A binder for this site on a Streptomyces 8-oxo-dGTP diphosphatase has to meet several kinds of chemistry at once. The site offers a strand with backbone groups available for hydrogen bonding, a patch of aromatic and aliphatic side chains, and charged residues of both signs. All structures and binding outcomes described here came from a model that predicts structure, and none was measured.

The target sequence was: MPKPGSKHVAPSTASVMRTGRNRLAAAVVLHEGRVLLVRRSYRERFLPGVWGVPSGKLEPGELPEDAVLRELKEETGLSGEIIGTGGERTFISQWNGVTVENRQRNFLIRPLSLAVALPEPDQEYRWVPVEELDGFGLDDHNLGTIRQSLPHRTAGPRA

The starting minibinder, 64 residues long, was: MSRRKRRVKIARAHDPRIVAVFVDQLSDDRIRVLYWYNEEGKMYRRDTTIEELEASGEFEVIEE

Backbone model:
């Protein structure tokens, strides 16, 4: 029986009443045809062990461009340079009767160094060739984030 | 359906074990619904139409 944080599980009675919004920024880091993916720690309460791009919440008053570089540094130790934008994606998260609409701004980033340092010892990272992303087992939200941000994002829909 | 423009941005799952729901537009009338059970660490996918999703009763479609 999953129990996130200190909240009890009672979403059927209160989930509609507890709505909110987050602004997020996601970093699609591209180096020599490869995208940086990071796996969440297995100790995370939310989505443990899931691979994705570095991302996080904007702080109050923070520009999305500043947020994405801050989150990249915090999560991977990398500094980067924004070289493009991947628009926006939205999704719902729901936990303990709280429903949150997440609006994620996407950025294409060139890394200024390659020395990845992850904050938790059980995390992993991989530089995955763009042409191998479909076979990596990455979820379609992260795939969509990457595809919207790559320089040739219109090449995705072939059929 | 609302009288507003019908622009499906996201969907909310009625099953409280689902912790995240993502929606992608695949074409003019098809969407991909991705949902996540936190305990399993697995992403599930449903490619469907908006009408079929609403008729299933499993998700509430949320519009802009």
């Amino acid at each position: 029986m999953p129990k996130p944080g200190s909240k009890h599980v009672a979403p059927s009675t209160a989930s509609v009443m507890r709505t909110g919004r987050n602004r997020l920024a996601a970093a699609v880091v591209l180096h020599e045809g490869r995208v940086l993916l990071v796996r969440r720690s297995y100790r995370e309460r939310f989505l443990p062990g899931v691979w994705g791009v570095p991302s996080g919440k904007l702080e109050p008053g923070e520009l999305p461009e500043d947020a994405v570089l801050r989150e990249l540094k915090e999560e991977t130790g990398l500094s980067g340079e924004i070289i493009g934008t991947g628009g926006e994606r939205t999704f719902i998260s729901q936990w303990n009767g709280v429903t949150v609409e997440n609006r994620q701004r996407n950025f294409l980033i060139r890394p200024l160094s390659l020395a990845v340092a992850l904050p938790e010892p059980d995390q992993e990272y991989r530089w995955v060739p763009v042409e191998e992303l479909d076979g990596f087992g990455l979820d379609d939200h992260n795939l969509g984030t990457i595809r919207q941000s790559l320089p040739h994002r219109t090449a995705g829909p072939r059929a | 359906m609302s009288r507003r423009k019908r622009r499906v941005k996201i969907a909310r799952a009625h099953d409280p074990r689902i912790v995240a729901v993502f929606v992608d537009q695949l074409s003019d009338d098809r969407i991909r619904v991705l949902y996540w059970y936190n305990e399993e660490g697995k992403m599930y996918r449903r490619d469907t139409t908006i009408e079929e999703l609403e008729a299933s009763g499993e998700f509430e479609v949320i519009e802009e």

In the starting model, the binder's second strand paired with the target's backbone at I92 and Q94. Binder residues F22 and W36 lay on the hydrophobic patch, while its D24 and R45 formed salt bridges with target R89 and D140, respectively. Each mutant was made from, and compared with, the best binder so far, called the baseline.

D15G, in the loop between the binder's first two strands, was predicted to diminish binding. The aspartate had only grazed target Q94, and the mutant could not be placed reliably on the target. Glycine may have loosened the loop, although the contacts did not establish a cause.

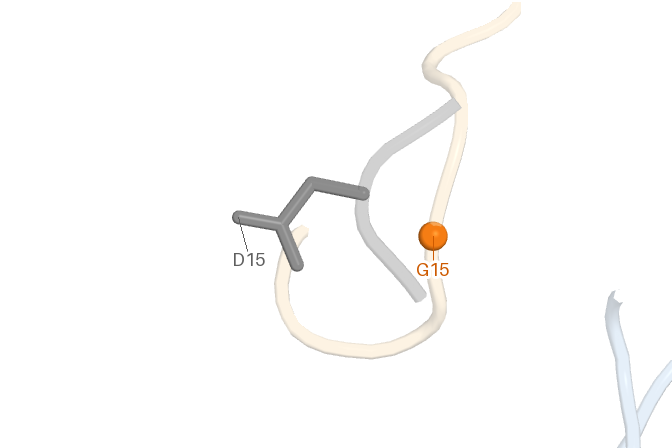
D15G is shown with the mutant laid onto the earlier design's pose, in a scheme where old side chains are gray, new ones orange and any nearby target residues blue. Each close-up shows one of several predicted models, with close polar atoms joined by dashes; the description keeps to bonds found in a majority of the models.

E39T, in the loop after the third strand, left predicted binding about the same. Neither glutamate nor threonine made a lasting contact with the target, so removing the charge probably mattered little. The starting design remained the baseline.

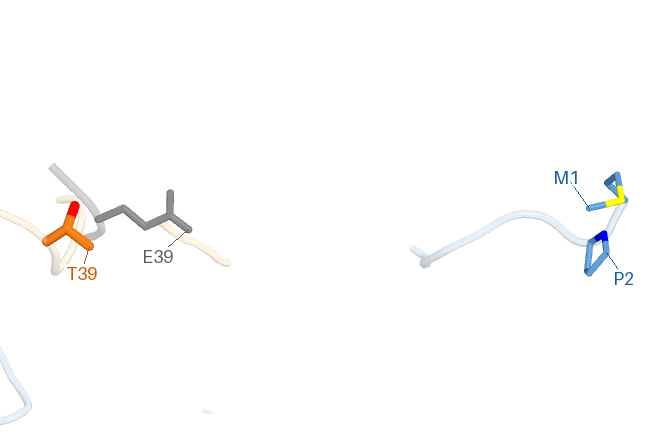
E39T is shown with target residues M1 and P2.

L34N, on the third strand, was predicted to boost binding. Leucine had rested against target D140 and H141. Asparagine stayed against D140 and formed hydrogen bonds to both its side chain and its backbone. An amide can donate hydrogen bonds where a hydrocarbon cannot, which likely suited this acidic spot. The mutant became the baseline.

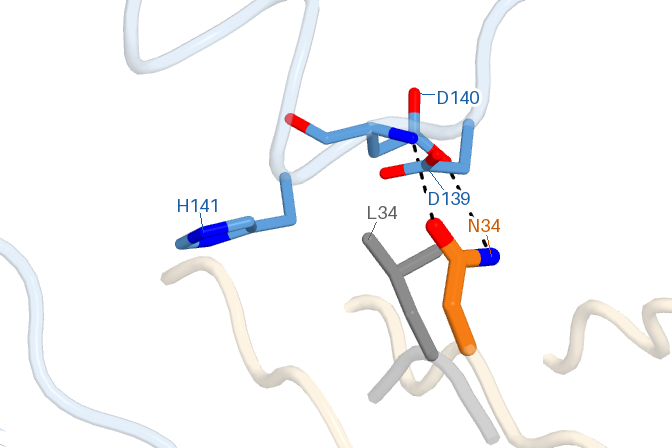
L34N is shown with target residues D139, D140 and H141.

D15G, now made alongside N34, was expected to hurt badly. In this baseline, D15 had a backbone hydrogen bond to target Q94, whereas glycine made only a glancing contact. A more flexible loop could have made that bond harder to hold, and the change was dropped.

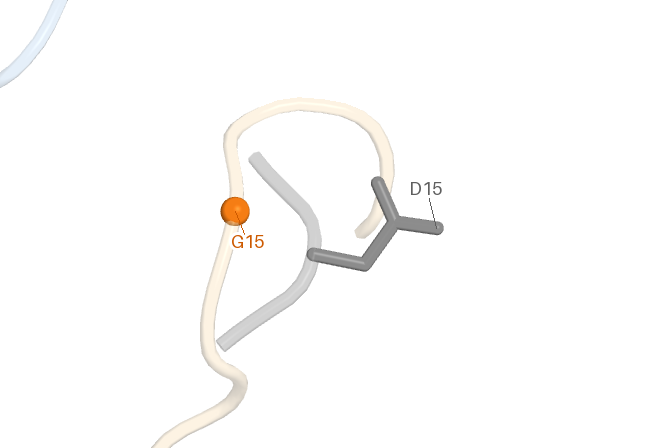
D15G is shown with no target residue near enough to be drawn.

V19H, on the second strand, was expected to help. Valine had touched target F46 and W95 while its backbone paired with Q94. Histidine kept the pairing and the W95 contact but no longer lay against F46. Elsewhere, binder W36 gained contact with target P48, and binder N38 lost its hydrogen bonds to the backbone of target R45 and L47. The flat imidazole ring may have suited the neighboring tryptophan, though these mixed shifts left the cause uncertain. V19H joined L34N in the baseline.

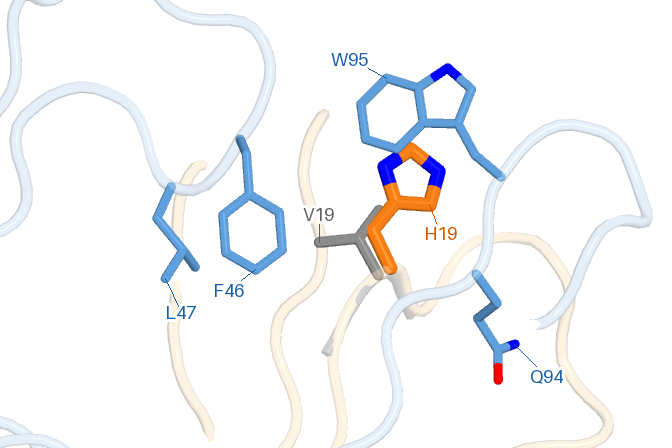
V19H is shown with target residues F46, L47, Q94 and W95.

At the next position on that strand, A20G was predicted to diminish binding sharply. Alanine had sat against target F46, and with glycine no dependable bound arrangement emerged. Losing the methyl group probably cost both a small hydrophobic contact and some stiffness in the pairing strand. Alanine was kept.

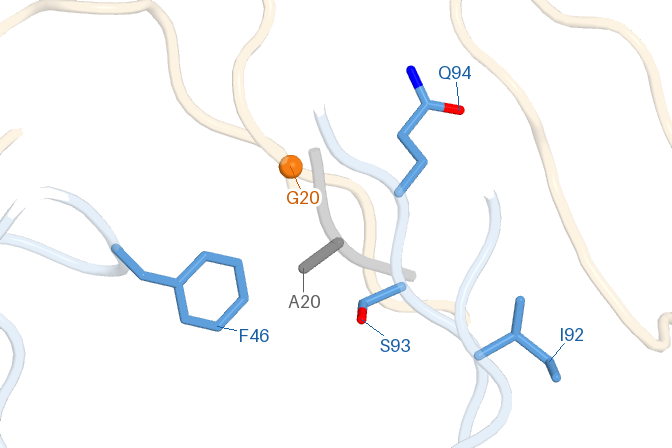
A20G is shown with target residues F46, I92, S93 and Q94.

A20R was expected to hurt severely as well. Where alanine had met target F46, arginine left the binder without a trustworthy placement. A long, charged side chain was plausibly hard to accommodate beside this nonpolar surface, and the baseline stood.

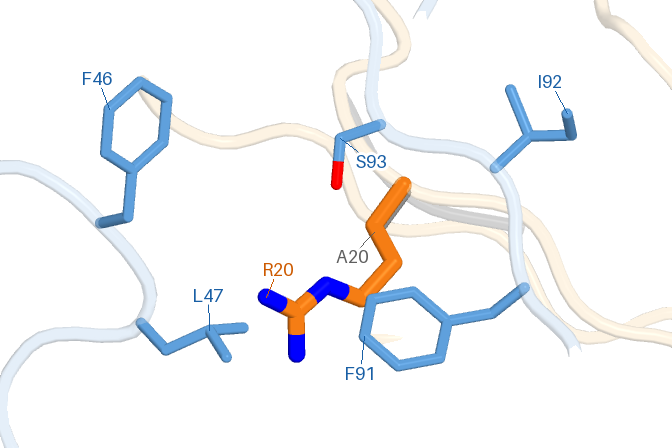
A20R is shown with target residues F46, L47, F91, I92 and S93.

D24E, farther along the second strand, was predicted to diminish binding greatly. Both acids formed a salt bridge with target R89. Binder N38 recovered its hydrogen bonds to the target backbone, but binder I10 lost contact with target T90, as did binder W36 with target P48. Keeping the bridge with a side chain one methylene longer may have displaced the binder. Aspartate stayed.

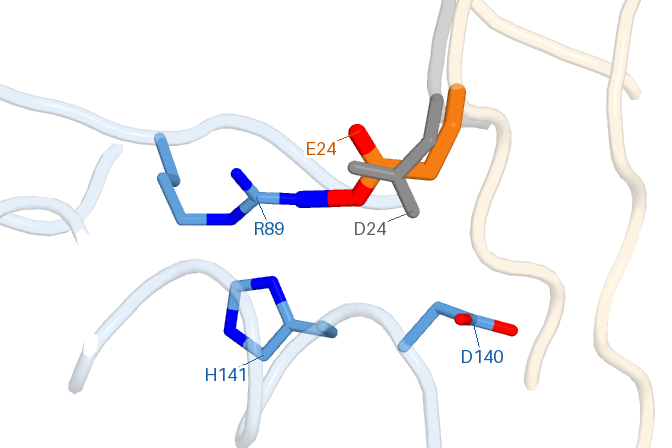
D24E is shown with target residues R89, D140 and H141.

F22W, also on the second strand, was expected to hurt a great deal. Phenylalanine had nestled against target F91 and H141. Tryptophan retained both, reached target L47 and added a hydrogen bond to H141, so the contacts alone did not explain the loss. The larger ring may have fitted only with strain, and it was not carried forward.

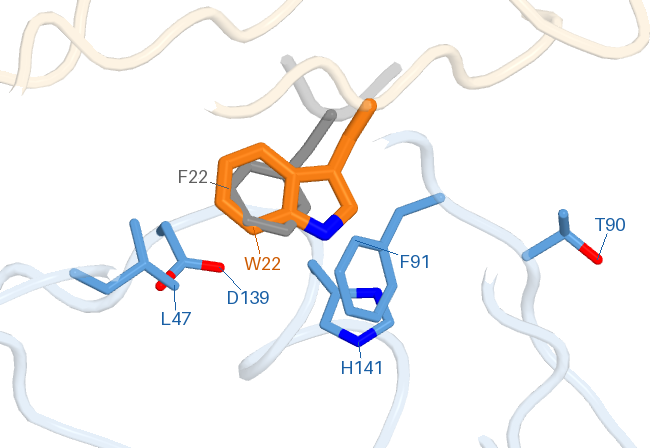
F22W is shown with target residues L47, T90, F91, D139 and H141.

For the neighboring change V21T, the prediction was greatly diminished binding. The backbone hydrogen bond with target I92 survived. However, binder I10 came away from target T90, and binder N38 replaced W36 against target P48. Threonine has nearly the shape of valine, so its polar hydroxyl was a likely source of trouble, perhaps by being partly shielded from water. The baseline kept valine.

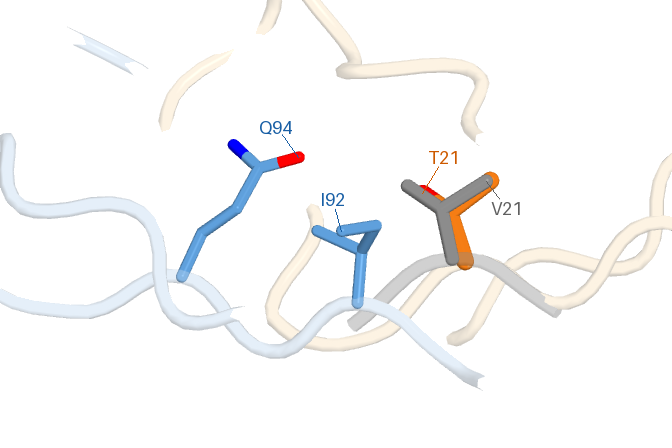
V21T is shown with target residues I92 and Q94.

W36K, on the third strand, was predicted to diminish binding steeply. Tryptophan had covered target L47, P48 and V50, of which lysine reached only L47. Binder I10 also lost target T90, and binder D24 came close to the like charge of target D140. A slender, charged chain was probably a poor substitute for a broad ring on this hydrophobic patch, and W36 remained.

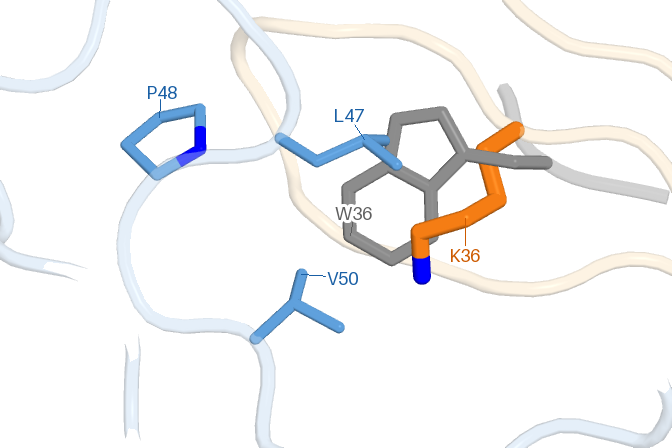
W36K is shown with target residues L47, P48 and V50.

Back in the loop after the first strand, D15M was expected to hurt. Methionine preserved the backbone hydrogen bond to target Q94, so that contact could not account for the result. Taken with the glycine mutants, this suggested that aspartate itself contributed, perhaps through its charge or by shaping the loop. It was retained.

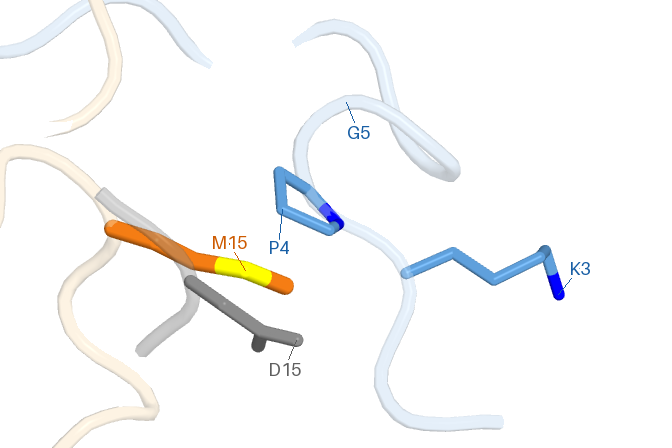
D15M is shown with target residues K3, P4 and G5.

R45Y, on the binder's fourth strand, was predicted to diminish binding by a wide margin. Arginine had formed a salt bridge with target D140, whereas tyrosine found no stable partner. Binder R32 also stopped resting against D140, and binder W36 lost target P48. Removing the positive charge likely unsettled this side of the interface, and the change was discarded.

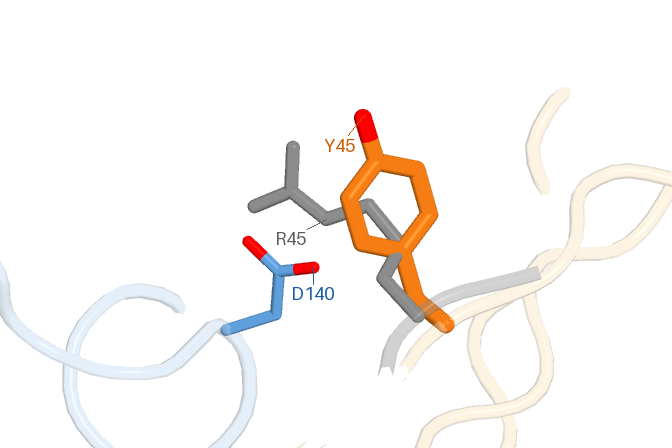
The binder's R45Y is shown with target residue D140.

F22G was expected to hurt heavily. Without a side chain, this second-strand position lost its hold on target F91 and H141. Binder W36 also left target P48, although binder N38 regained its hydrogen bonds to the target backbone. With both glycine and tryptophan disfavored, the site appeared to prefer a side chain of about phenylalanine's size, and F22 stayed.

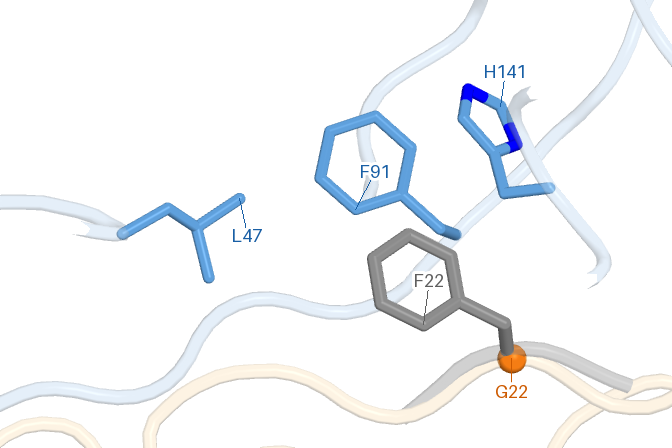
F22G is shown with target residues L47, F91 and H141.

A20V was predicted to diminish binding. Valine kept alanine's contact with target F46 and extended to L47 and F91. Meanwhile, binder R12 picked up target M17, and binder I10 lost target E101. Even this modest extra bulk may have crowded the paired strands. Alanine, which stayed in the baseline, seemed to fill a space with little room to spare.

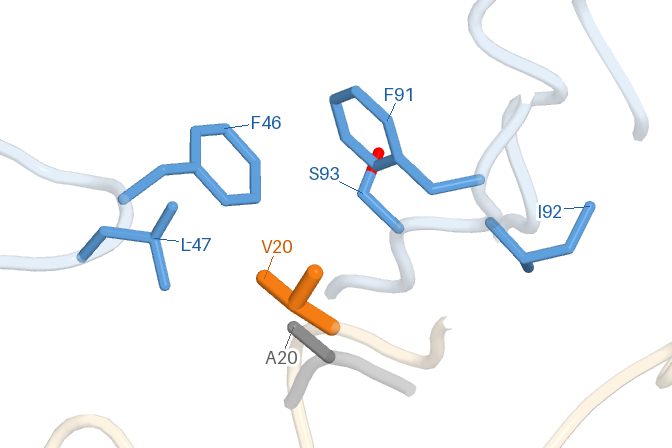
A20V is shown with target residues F46, L47, F91, I92 and S93.

R32W, on the third strand, was expected to make little difference. Arginine had both leaned on target D140 and formed a salt bridge with it, and tryptophan kept only the close contact. That bridge may have been dispensable because binder N34 and R45 also engaged D140. The baseline was unchanged.

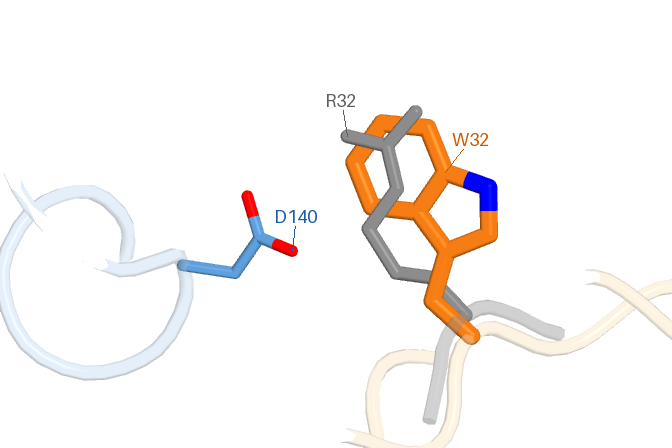
R32W is shown with target residue D140.

R46I, on the fourth strand, was predicted to boost binding. Neither residue touched the target consistently, but the hydrogen bond from binder N34 to the backbone of target D140, seen when N34 was introduced, was present again. Isoleucine favors strand conformations and may have steadied the binder's sheet, an indirect effect that the contacts could not confirm. The change was kept.

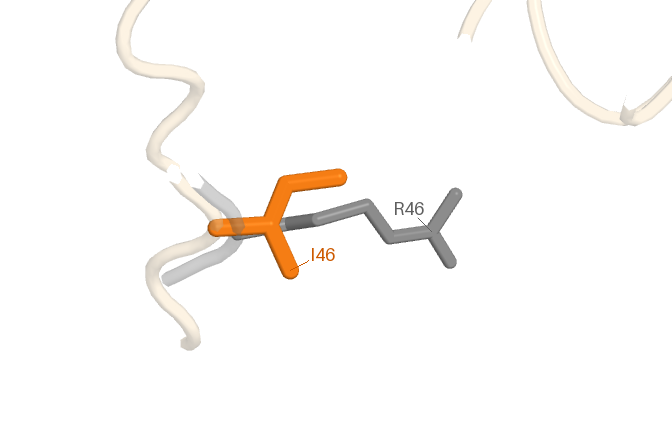
R46I is shown with no target residue near enough to be drawn.

The best design combined L34N/V19H/R46I and was predicted to bind far better than the starting minibinder, with a confidently modelled interface. Its sequence was: MSRRKRRVKIARAHDPRIHAVFVDQLSDDRIRVNYWYNEEGKMYRIDTTIEELEASGEFEVIEE

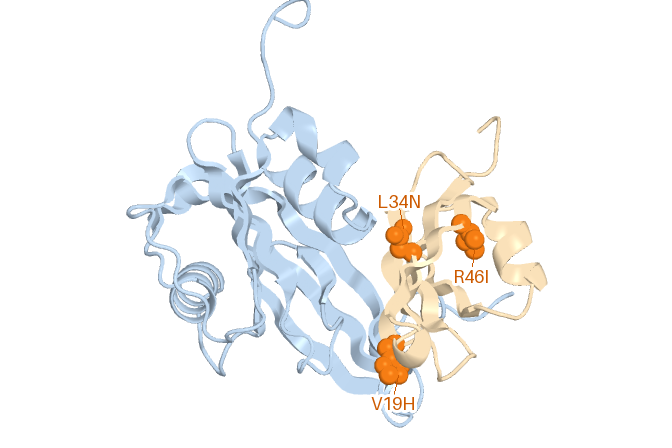
The whole final complex is shown with the target in pale blue, the binder in pale orange and the side chains that differ from the start as orange spheres.

For this target, the predictions favored a binder whose second strand paired with target I92 and Q94, carrying nonpolar valine at position 21 and histidine at 19 beside target W95. They favored closely sized side chains on the hydrophobic surface: alanine at 20 against target F46, phenylalanine at 22 against target F91 and H141, and tryptophan at 36 across target L47, P48 and V50. The binder's first strand extended the modelled interface, with I10 against target T90, F91, I92 and E101 and with K9 bridging to E101, though neither position was varied.

At the charged residues, the predictions favored a short acid at binder position 24 for target R89, and an amide at 34 plus arginine at 45 for target D140. They also preferred aspartate at loop position 15 and isoleucine at 46, outside the contact surface, while positions 32 and 39 tolerated the one change each received. They argued against glycine at 15, 20 or 22, a polar or charged replacement at 21 or 36, loss of the charge at 45, and larger side chains at 20, 22 or 24, even when those preserved or added contacts.